# Swaps in a nanobody designed against a Bacillus cereus group phosphatase-domain protein

The target was the tyrosine specific protein phosphatases domain-containing protein from the Bacillus cereus group.

Target sequence (possibly a single domain): MELIILSQEQAIHFRPVKGNKTVLIRIHDPNEIVKTPVFEELFDDIVHLTFHDVVPKEYLPSNIKYFELSHADRVISFVNDYIDAHTIVIHCHAGISRSPALAIGIAWIIKNDYLQNKILESGKYIPNPHVLNVMAEALGVRETKKNIISKYREVEVDLDKQDIEIEF

Starting nanobody, numbered sequentially rather than by an antibody scheme: EVQLVESGGGLVQAGGSLRLSCVASGINIELFLMAWYRQPPGNERDWVATIHDRRTLYADSVKGRFTVSRDNAKNTLYLQMNSLEPEDTATYYCWDDYNKIWGQGTLVTVSS

The predicted pose of the binder on its target:
Amino acid sequence: MELIILSQEQAIHFRPVKGNKTVLIRIHDPNEIVKTPVFEELFDDIVHLTFHDVVPKEYLPSNIKYFELSHADRVISFVNDYIDAHTIVIHCHAGISRSPALAIGIAWIIKNDYLQNKILESGKYIPNPHVLNVMAEALGVRETKKNIISKYREVEVDLDKQDIEIEF
Amino acid sequence: EVQLVESGGGLVQAGGSLRLSCVASGINIELFLMAWYRQPPGNERDWVATIHDRRTLYADSVKGRFTVSRDNAKNTLYLQMNSLEPEDTATYYCWDDYNKIWGQGTLVTVSS
């Protein structure tokens, strides 16, 4: 399985390789006008996630949509349905924060440390640490992945309540 | 309304230094991904540097010479440019990734 991390502009123009089962994970900002990929029909499936590129902080605006366990569960289900895919393409707007973090999370789903390390060692990305933390929690690997998560530092959020209360 | 205003550009000799500023209003830049881009004369805009939370990332062509930083109290993004080369000549733009907004740009000219 190959993981391809793209910006939104790159993903819009990406052409899947003929004969390679290829699925697409799209990360959108809230209220984004979603553009259709030029080669949309060539993807075997497409899933859409919507959340802001933020790390939880004491003073976030109330309209921020976080990456949540429900998003993580959708990604886990999608990847498991397509475990036989040759290629998973993941994009966000810039292709450097949310999508690399989710790609690392996918490497954890498929238990592939090579793909994880290829992303981490590339020097191309600043993975969103909140996305990493929520994926690790959803997969029960928070303790084994804590050194990776702490490298990108973030404020922990209590996800057991499913309500987000930010204490000052 | 969100505004980004770049300043600090000018003419500098090769090997010199400049510090660019981007003053933001209508957004708290501490919370969001901010970046510097540049547009060389007659060319496309190229990514230069990004800051998000405590993390920074640089284009290979500027790594070790340029430093992105911010002053949260002044809501200002900085680009410290050292060891400037003629190839660094461009209009430099501040980018707000949350609102998808550019500044007006500031021109840097590096003479040999």

All structures and binding outcomes described here were computed, not measured.

## Trial 1: L31Q and Y98N

Together, L31Q in CDR1 and Y98N in CDR3 were predicted to be strongly deleterious. In the starting design, binder Leu31 lay against target Leu60, and binder Tyr98 against target His52 and Ile64. The variant could not be placed reliably on the target. Polar amides probably replaced this packing poorly, although the effects of the two swaps could not be separated. The starting design remained the parent sequence.

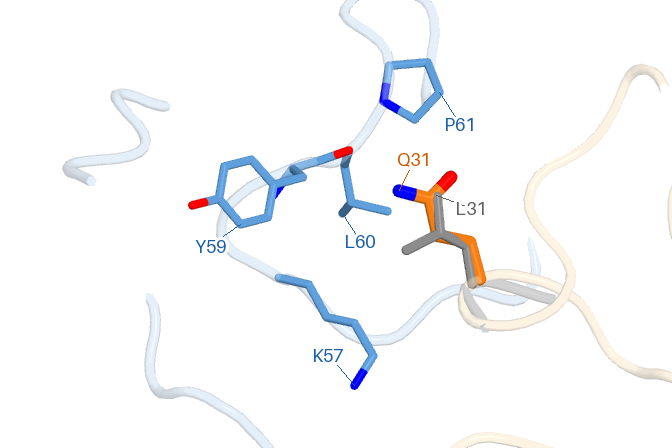
L31Q overlaid on the parent pose near target Lys57, Tyr59, Leu60 and Pro61, with the old side chain in gray, the new one in orange and target residues in blue. Only one of the repeated predictions is pictured each time, with dashes for its possible hydrogen bonds; the text goes by what most predictions agree on, which may be fewer bonds.

## Trial 2: R54G

Predicted affinity was much higher with R54G in CDR2. Binder Arg54 had only grazed target Arg153, and glycine made no consistent contact, while binder Leu57 gained packing against target Ile126. Removing a bulky positive side chain near another arginine, or freeing the backbone, may have let the loop settle better. This variant became the parent sequence.

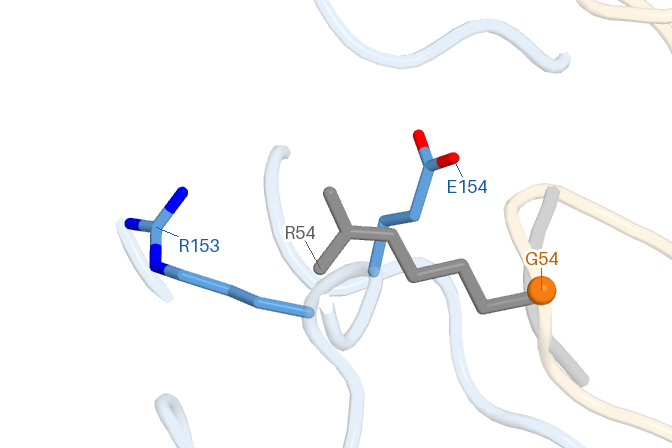
R54G beside target Arg153 and Glu154.

## Trial 3: L31N

The CDR1 swap L31N was expected to hurt binding and was not kept. Binder Leu31 touched target Lys57, Tyr59 and Leu60, whereas asparagine reached only Leu60. The pose shifted, and binder Leu57 lost its contact with target Ile126. A smaller, polar residue appeared less able to cover the nonpolar surfaces of this target loop.

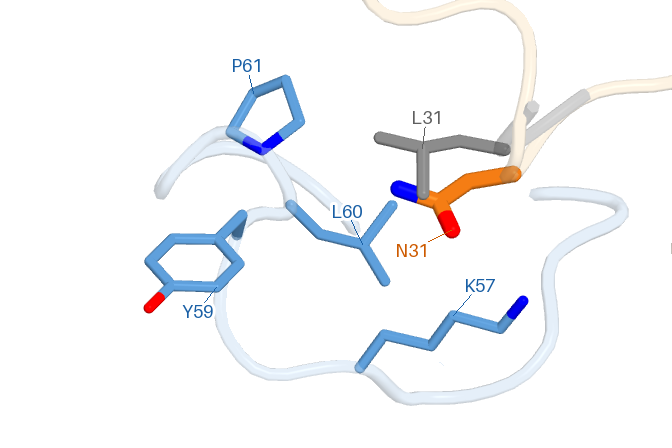
L31N with target Lys57, Tyr59, Leu60 and Pro61.

## Trial 4: D53E

With D53E in CDR2, the nanobody was predicted to bind worse. Either acid packed against target Val55 and Glu154 and formed a salt bridge with target Lys57, despite the like charge on Glu154. The differences lay elsewhere in a shifted pose: binder His52 lost contact with target Asp53, and binder Leu57 exchanged target Tyr125 and Ile126 for Ile96. The longer side chain may have displaced its neighbors, and the parent sequence was retained.

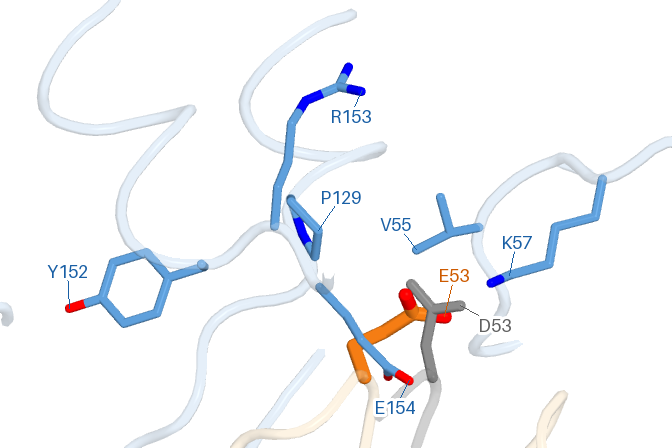
D53E among target Val55, Lys57, Tyr152, Arg153 and Glu154.

## Trial 5: L57M and D97K

Combining L57M in CDR2 with D97K in CDR3 gave much lower predicted affinity, and both were dropped. Binder Leu57 had rested on target Lys124, Tyr125 and Ile126, while binder Asp97 sat near the similarly charged target Asp53. Although lysine could in principle have relieved that repulsion, no dependable pose emerged. Either swap, or both, could have been responsible.

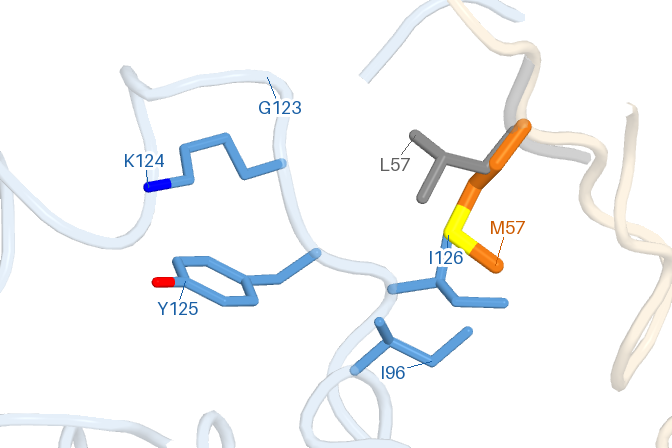
L57M superimposed on the parent pose, with target Ile96, Lys124, Tyr125 and Ile126.

## Trial 6: H52N and R55V

The CDR2 pair H52N and R55V was expected to hurt binding severely. In the parent sequence, binder His52 touched target Asp53. Binder Arg55 hydrogen-bonded to the target backbone at Ile126, Pro127 and Tyr152, and packed against Ile126, Pro129 and Tyr152. The variant had no well-defined pose, perhaps because the shorter side chains could not reach these partners. Neither swap was carried forward.

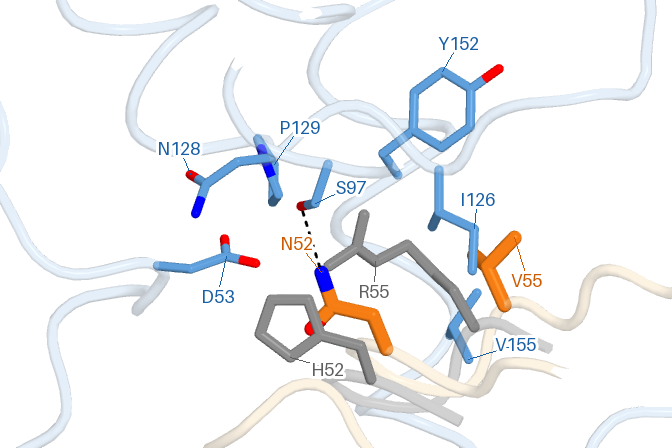
H52N and R55V near target Asp53, Ser97, Ile126, Pro129 and Tyr152.

## Trial 7: R55Y

On its own, R55Y was predicted to be highly deleterious and was discarded. The model again gave no reliable placement, so the contacts of tyrosine could not be assessed. Arginine offers a long, flexible stem for packing and a tip that donates hydrogen bonds to backbone carbonyls. Neither tyrosine nor the earlier valine reproduces that combination, which plausibly mattered at this site.

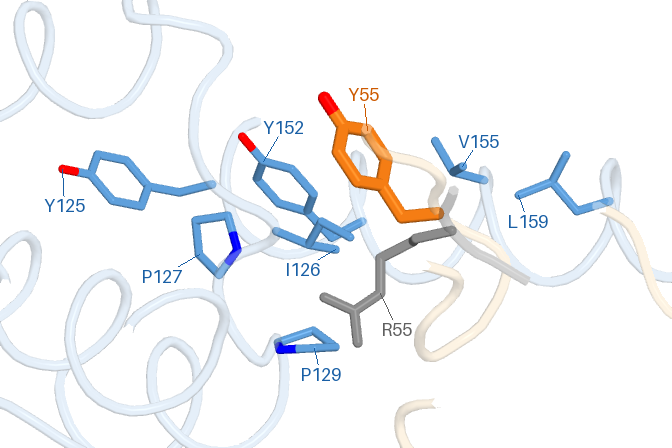
R55Y with target Tyr125, Ile126, Pro127, Pro129 and Tyr152.

## Trial 8: H52F and D53E

The variant carrying H52F and D53E in CDR2 was predicted to bind better and became the parent sequence. Binder Phe52 kept the histidine's contact with target Asp53 and added target Val54. Binder Glu53 preserved the salt bridge to target Lys57 and gained hydrogen bonding with the backbone of target Glu154. As the pose moved, binder Phe32 reached target Pro61, and binder Leu57 reached target Ile96.

Because D53E alone had lowered predicted affinity in the same parent, the gain depended on H52F, probably through added nonpolar packing. Whether Glu53 contributed once Phe52 was present remained unresolved.

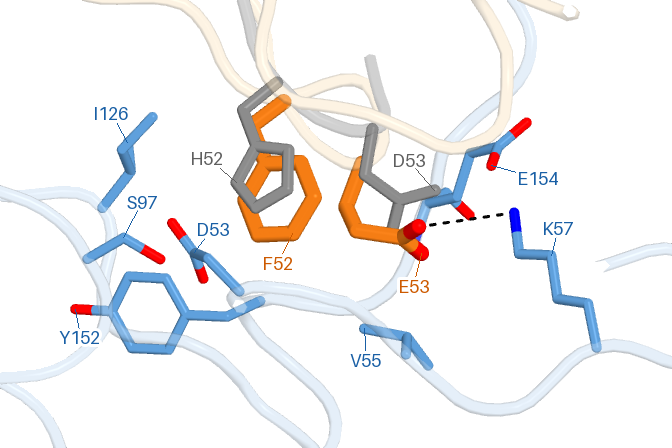
H52F and D53E alongside target Asp53, Val55, Lys57, Ser97, Ile126 and Glu154.

## Trial 9: F32I

Predicted affinity was far lower after F32I in CDR1, so phenylalanine stayed. Binder Phe32 had covered target Val54, Leu60 and Pro61, whereas the isoleucine variant could not be positioned with confidence. Both residues are hydrophobic, suggesting that this patch favored the breadth of an aromatic ring over a smaller, branched side chain.

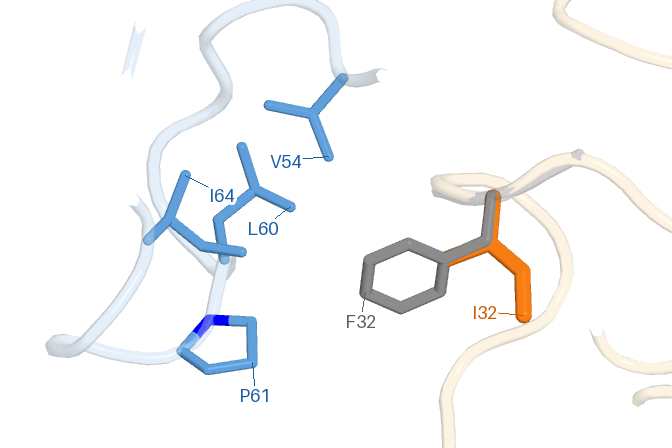
F32I laid onto the parent pose beside target Val54, Leu60, Pro61 and Ile64.

## Trial 10: G54Y and Y98F

G54Y in CDR2 and Y98F in CDR3 were jointly predicted to be deleterious. Binder Gly54 had only brushed target Glu154 and Val155, and the new tyrosine packed against Val155. Binder Phe98 still lay on target His52 and Ile64 but lost the hydrogen bond that Tyr98 made to target Asn63. The pose also shifted. The missing hydroxyl, the added bulk at position 54, or both may have been costly, and neither swap was kept.

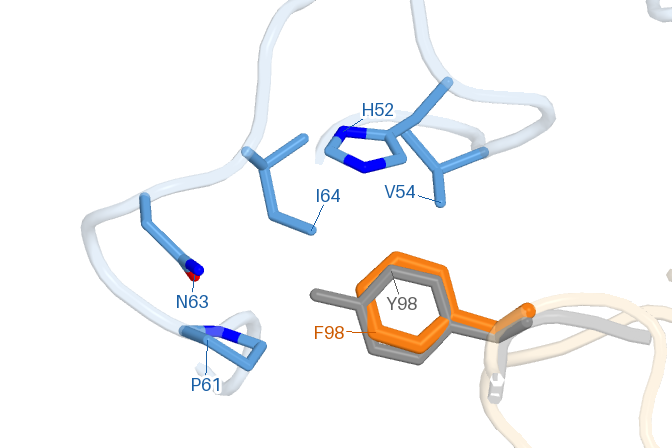
Y98F with target His52, Val54, Pro61, Asn63 and Ile64.

## Trial 11: D97E

The CDR3 swap D97E was expected to help and entered the parent sequence. Binder Asp97 had been close to the negative charge of target Asp53. Glutamate instead packed against target His93 and hydrogen-bonded to it, a bond that Asp97 had made in the starting design. In the adjusted pose, binder Phe52 gained target Ile126, while binder Leu57 lost target Ile96. The extra methylene apparently carried the carboxylate away from a repelling neighbor and toward a suitable partner.

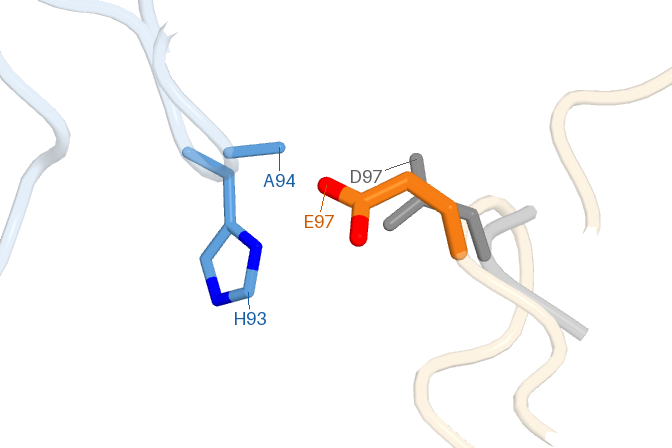
D97E next to target His93 and Ala94.

## Trial 12: E53K

Reversing a CDR2 charge with E53K gave a variant predicted to bind far worse. Binder Glu53 had formed a salt bridge with target Lys57 and packed against target Val55 and Glu154, but lysine yielded no trustworthy pose. Pairing with Lys57 seemed to matter more than relieving repulsion from Glu154, and the glutamate was retained.

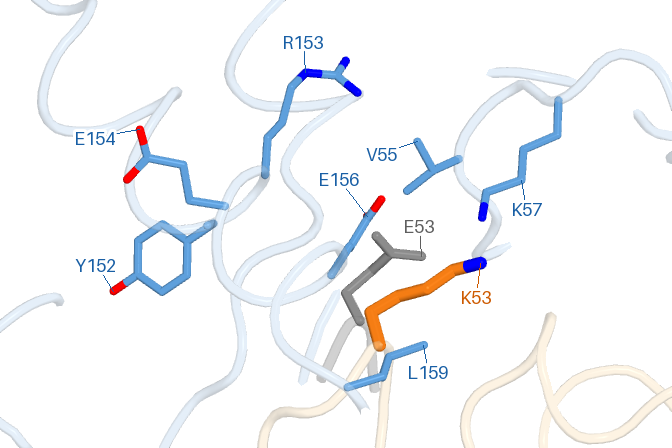
E53K among target Val55, Lys57, Arg153, Glu154 and Glu156.

## Trial 13: L31I

For L31I in CDR1, predicted affinity was lower, and the parent sequence was unchanged. Binder Leu31 contacted target Lys57 and Leu60, whereas isoleucine contacted target Val54, Tyr59 and Leu60. Meanwhile, binder Phe32 lost target Leu60, and binder Phe52 lost target Val54. Branching closer to the backbone may have given isoleucine new contacts at the expense of these aromatic neighbors.

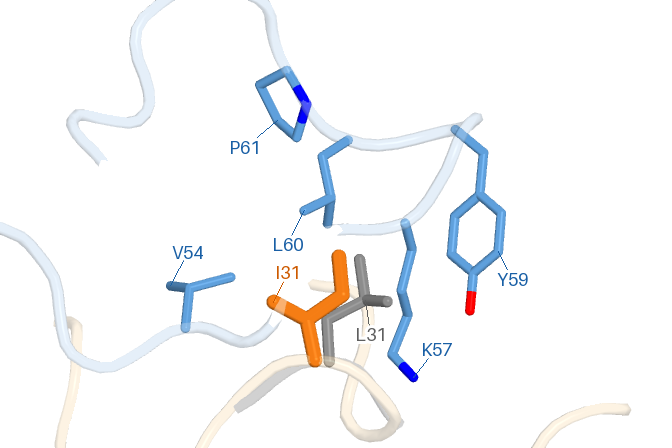
L31I with target Val54, Lys57, Tyr59, Leu60 and Pro61.

## Trial 14: E30Q

E30Q in CDR1 was predicted to be roughly neutral and was not adopted. Binder Glu30 lay near the like-charged target Glu154, while glutamine only skimmed target Lys57. Binder Phe52 also lost its contact with target Val54. Either the repulsion was minor, or its removal was offset by the lost packing.

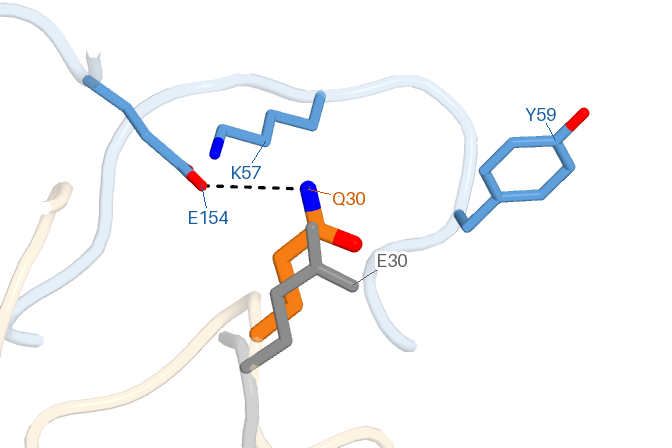
E30Q near target Lys57, Tyr59 and Glu154.

## Trial 15: F52I

The CDR2 swap F52I was expected to hurt binding greatly and was rejected. Binder Phe52 had bridged separate target loops, touching Asp53, Val54, Ser97, Ile126 and Asn128. With isoleucine, no reliable pose was found. Histidine and phenylalanine had both supported a defined complex, so a flat ring probably mattered more than hydrophobicity alone.

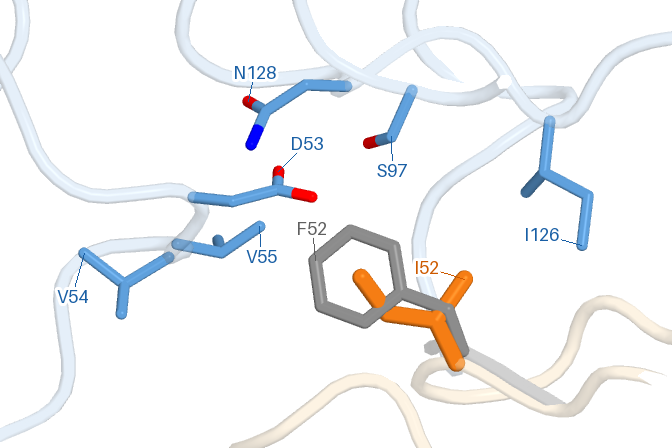
F52I overlaid on the parent pose among target Asp53, Val54, Ser97, Ile126 and Asn128.

## The design with H52F, D53E, R54G and D97E

The best design came from trial 11, and its predicted affinity was much higher than that of the starting nanobody. Its interface was modelled with confidence.

Final sequence: EVQLVESGGGLVQAGGSLRLSCVASGINIELFLMAWYRQPPGNERDWVATIFEGRTLYADSVKGRFTVSRDNAKNTLYLQMNSLEPEDTATYYCWDEYNKIWGQGTLVTVSS

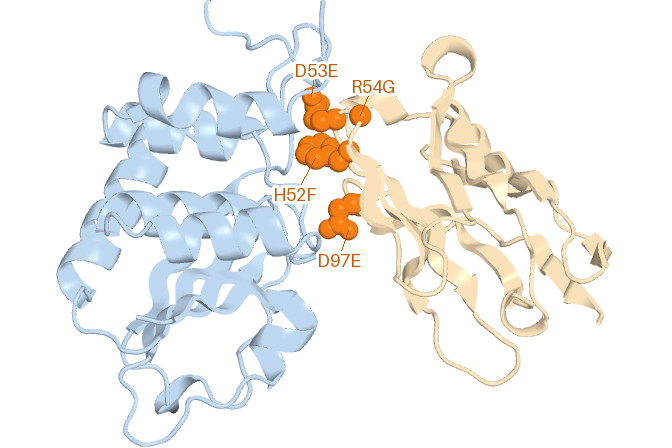
The final complex, with the target in pale blue, the binder in pale orange and the side chains that differ from the start as orange spheres.

## What the predictions favored

The predictions favored closely fitted nonpolar packing against the target's loops. Binder position 52 called for an aromatic ring, with phenylalanine the best of those tried. Binder Phe32 and Leu31 covered the patch around target Val54 and Leu60, and isoleucine was a poor substitute at all three positions.

The preferred polar residues were an acid at binder position 53 facing target Lys57, arginine at 55 to reach the target backbone, and glutamate at 97 to engage target His93. In the final model, Arg55 hydrogen-bonded to the backbone of target Lys151 and paired with target Glu167. Glycine was favored over arginine at position 54.

Binder Leu57 and Tyr98 supplied further packing but were changed only in paired swaps, leaving their individual requirements uncertain. Salt bridges from binder Lys100 to target Asp29, and from framework Arg70 to target Glu154, went untested. Overall, the predictions argued against polar residues at binder position 31, loss of the rings at 32 and 52, a positive charge at 53 and replacement of Arg55.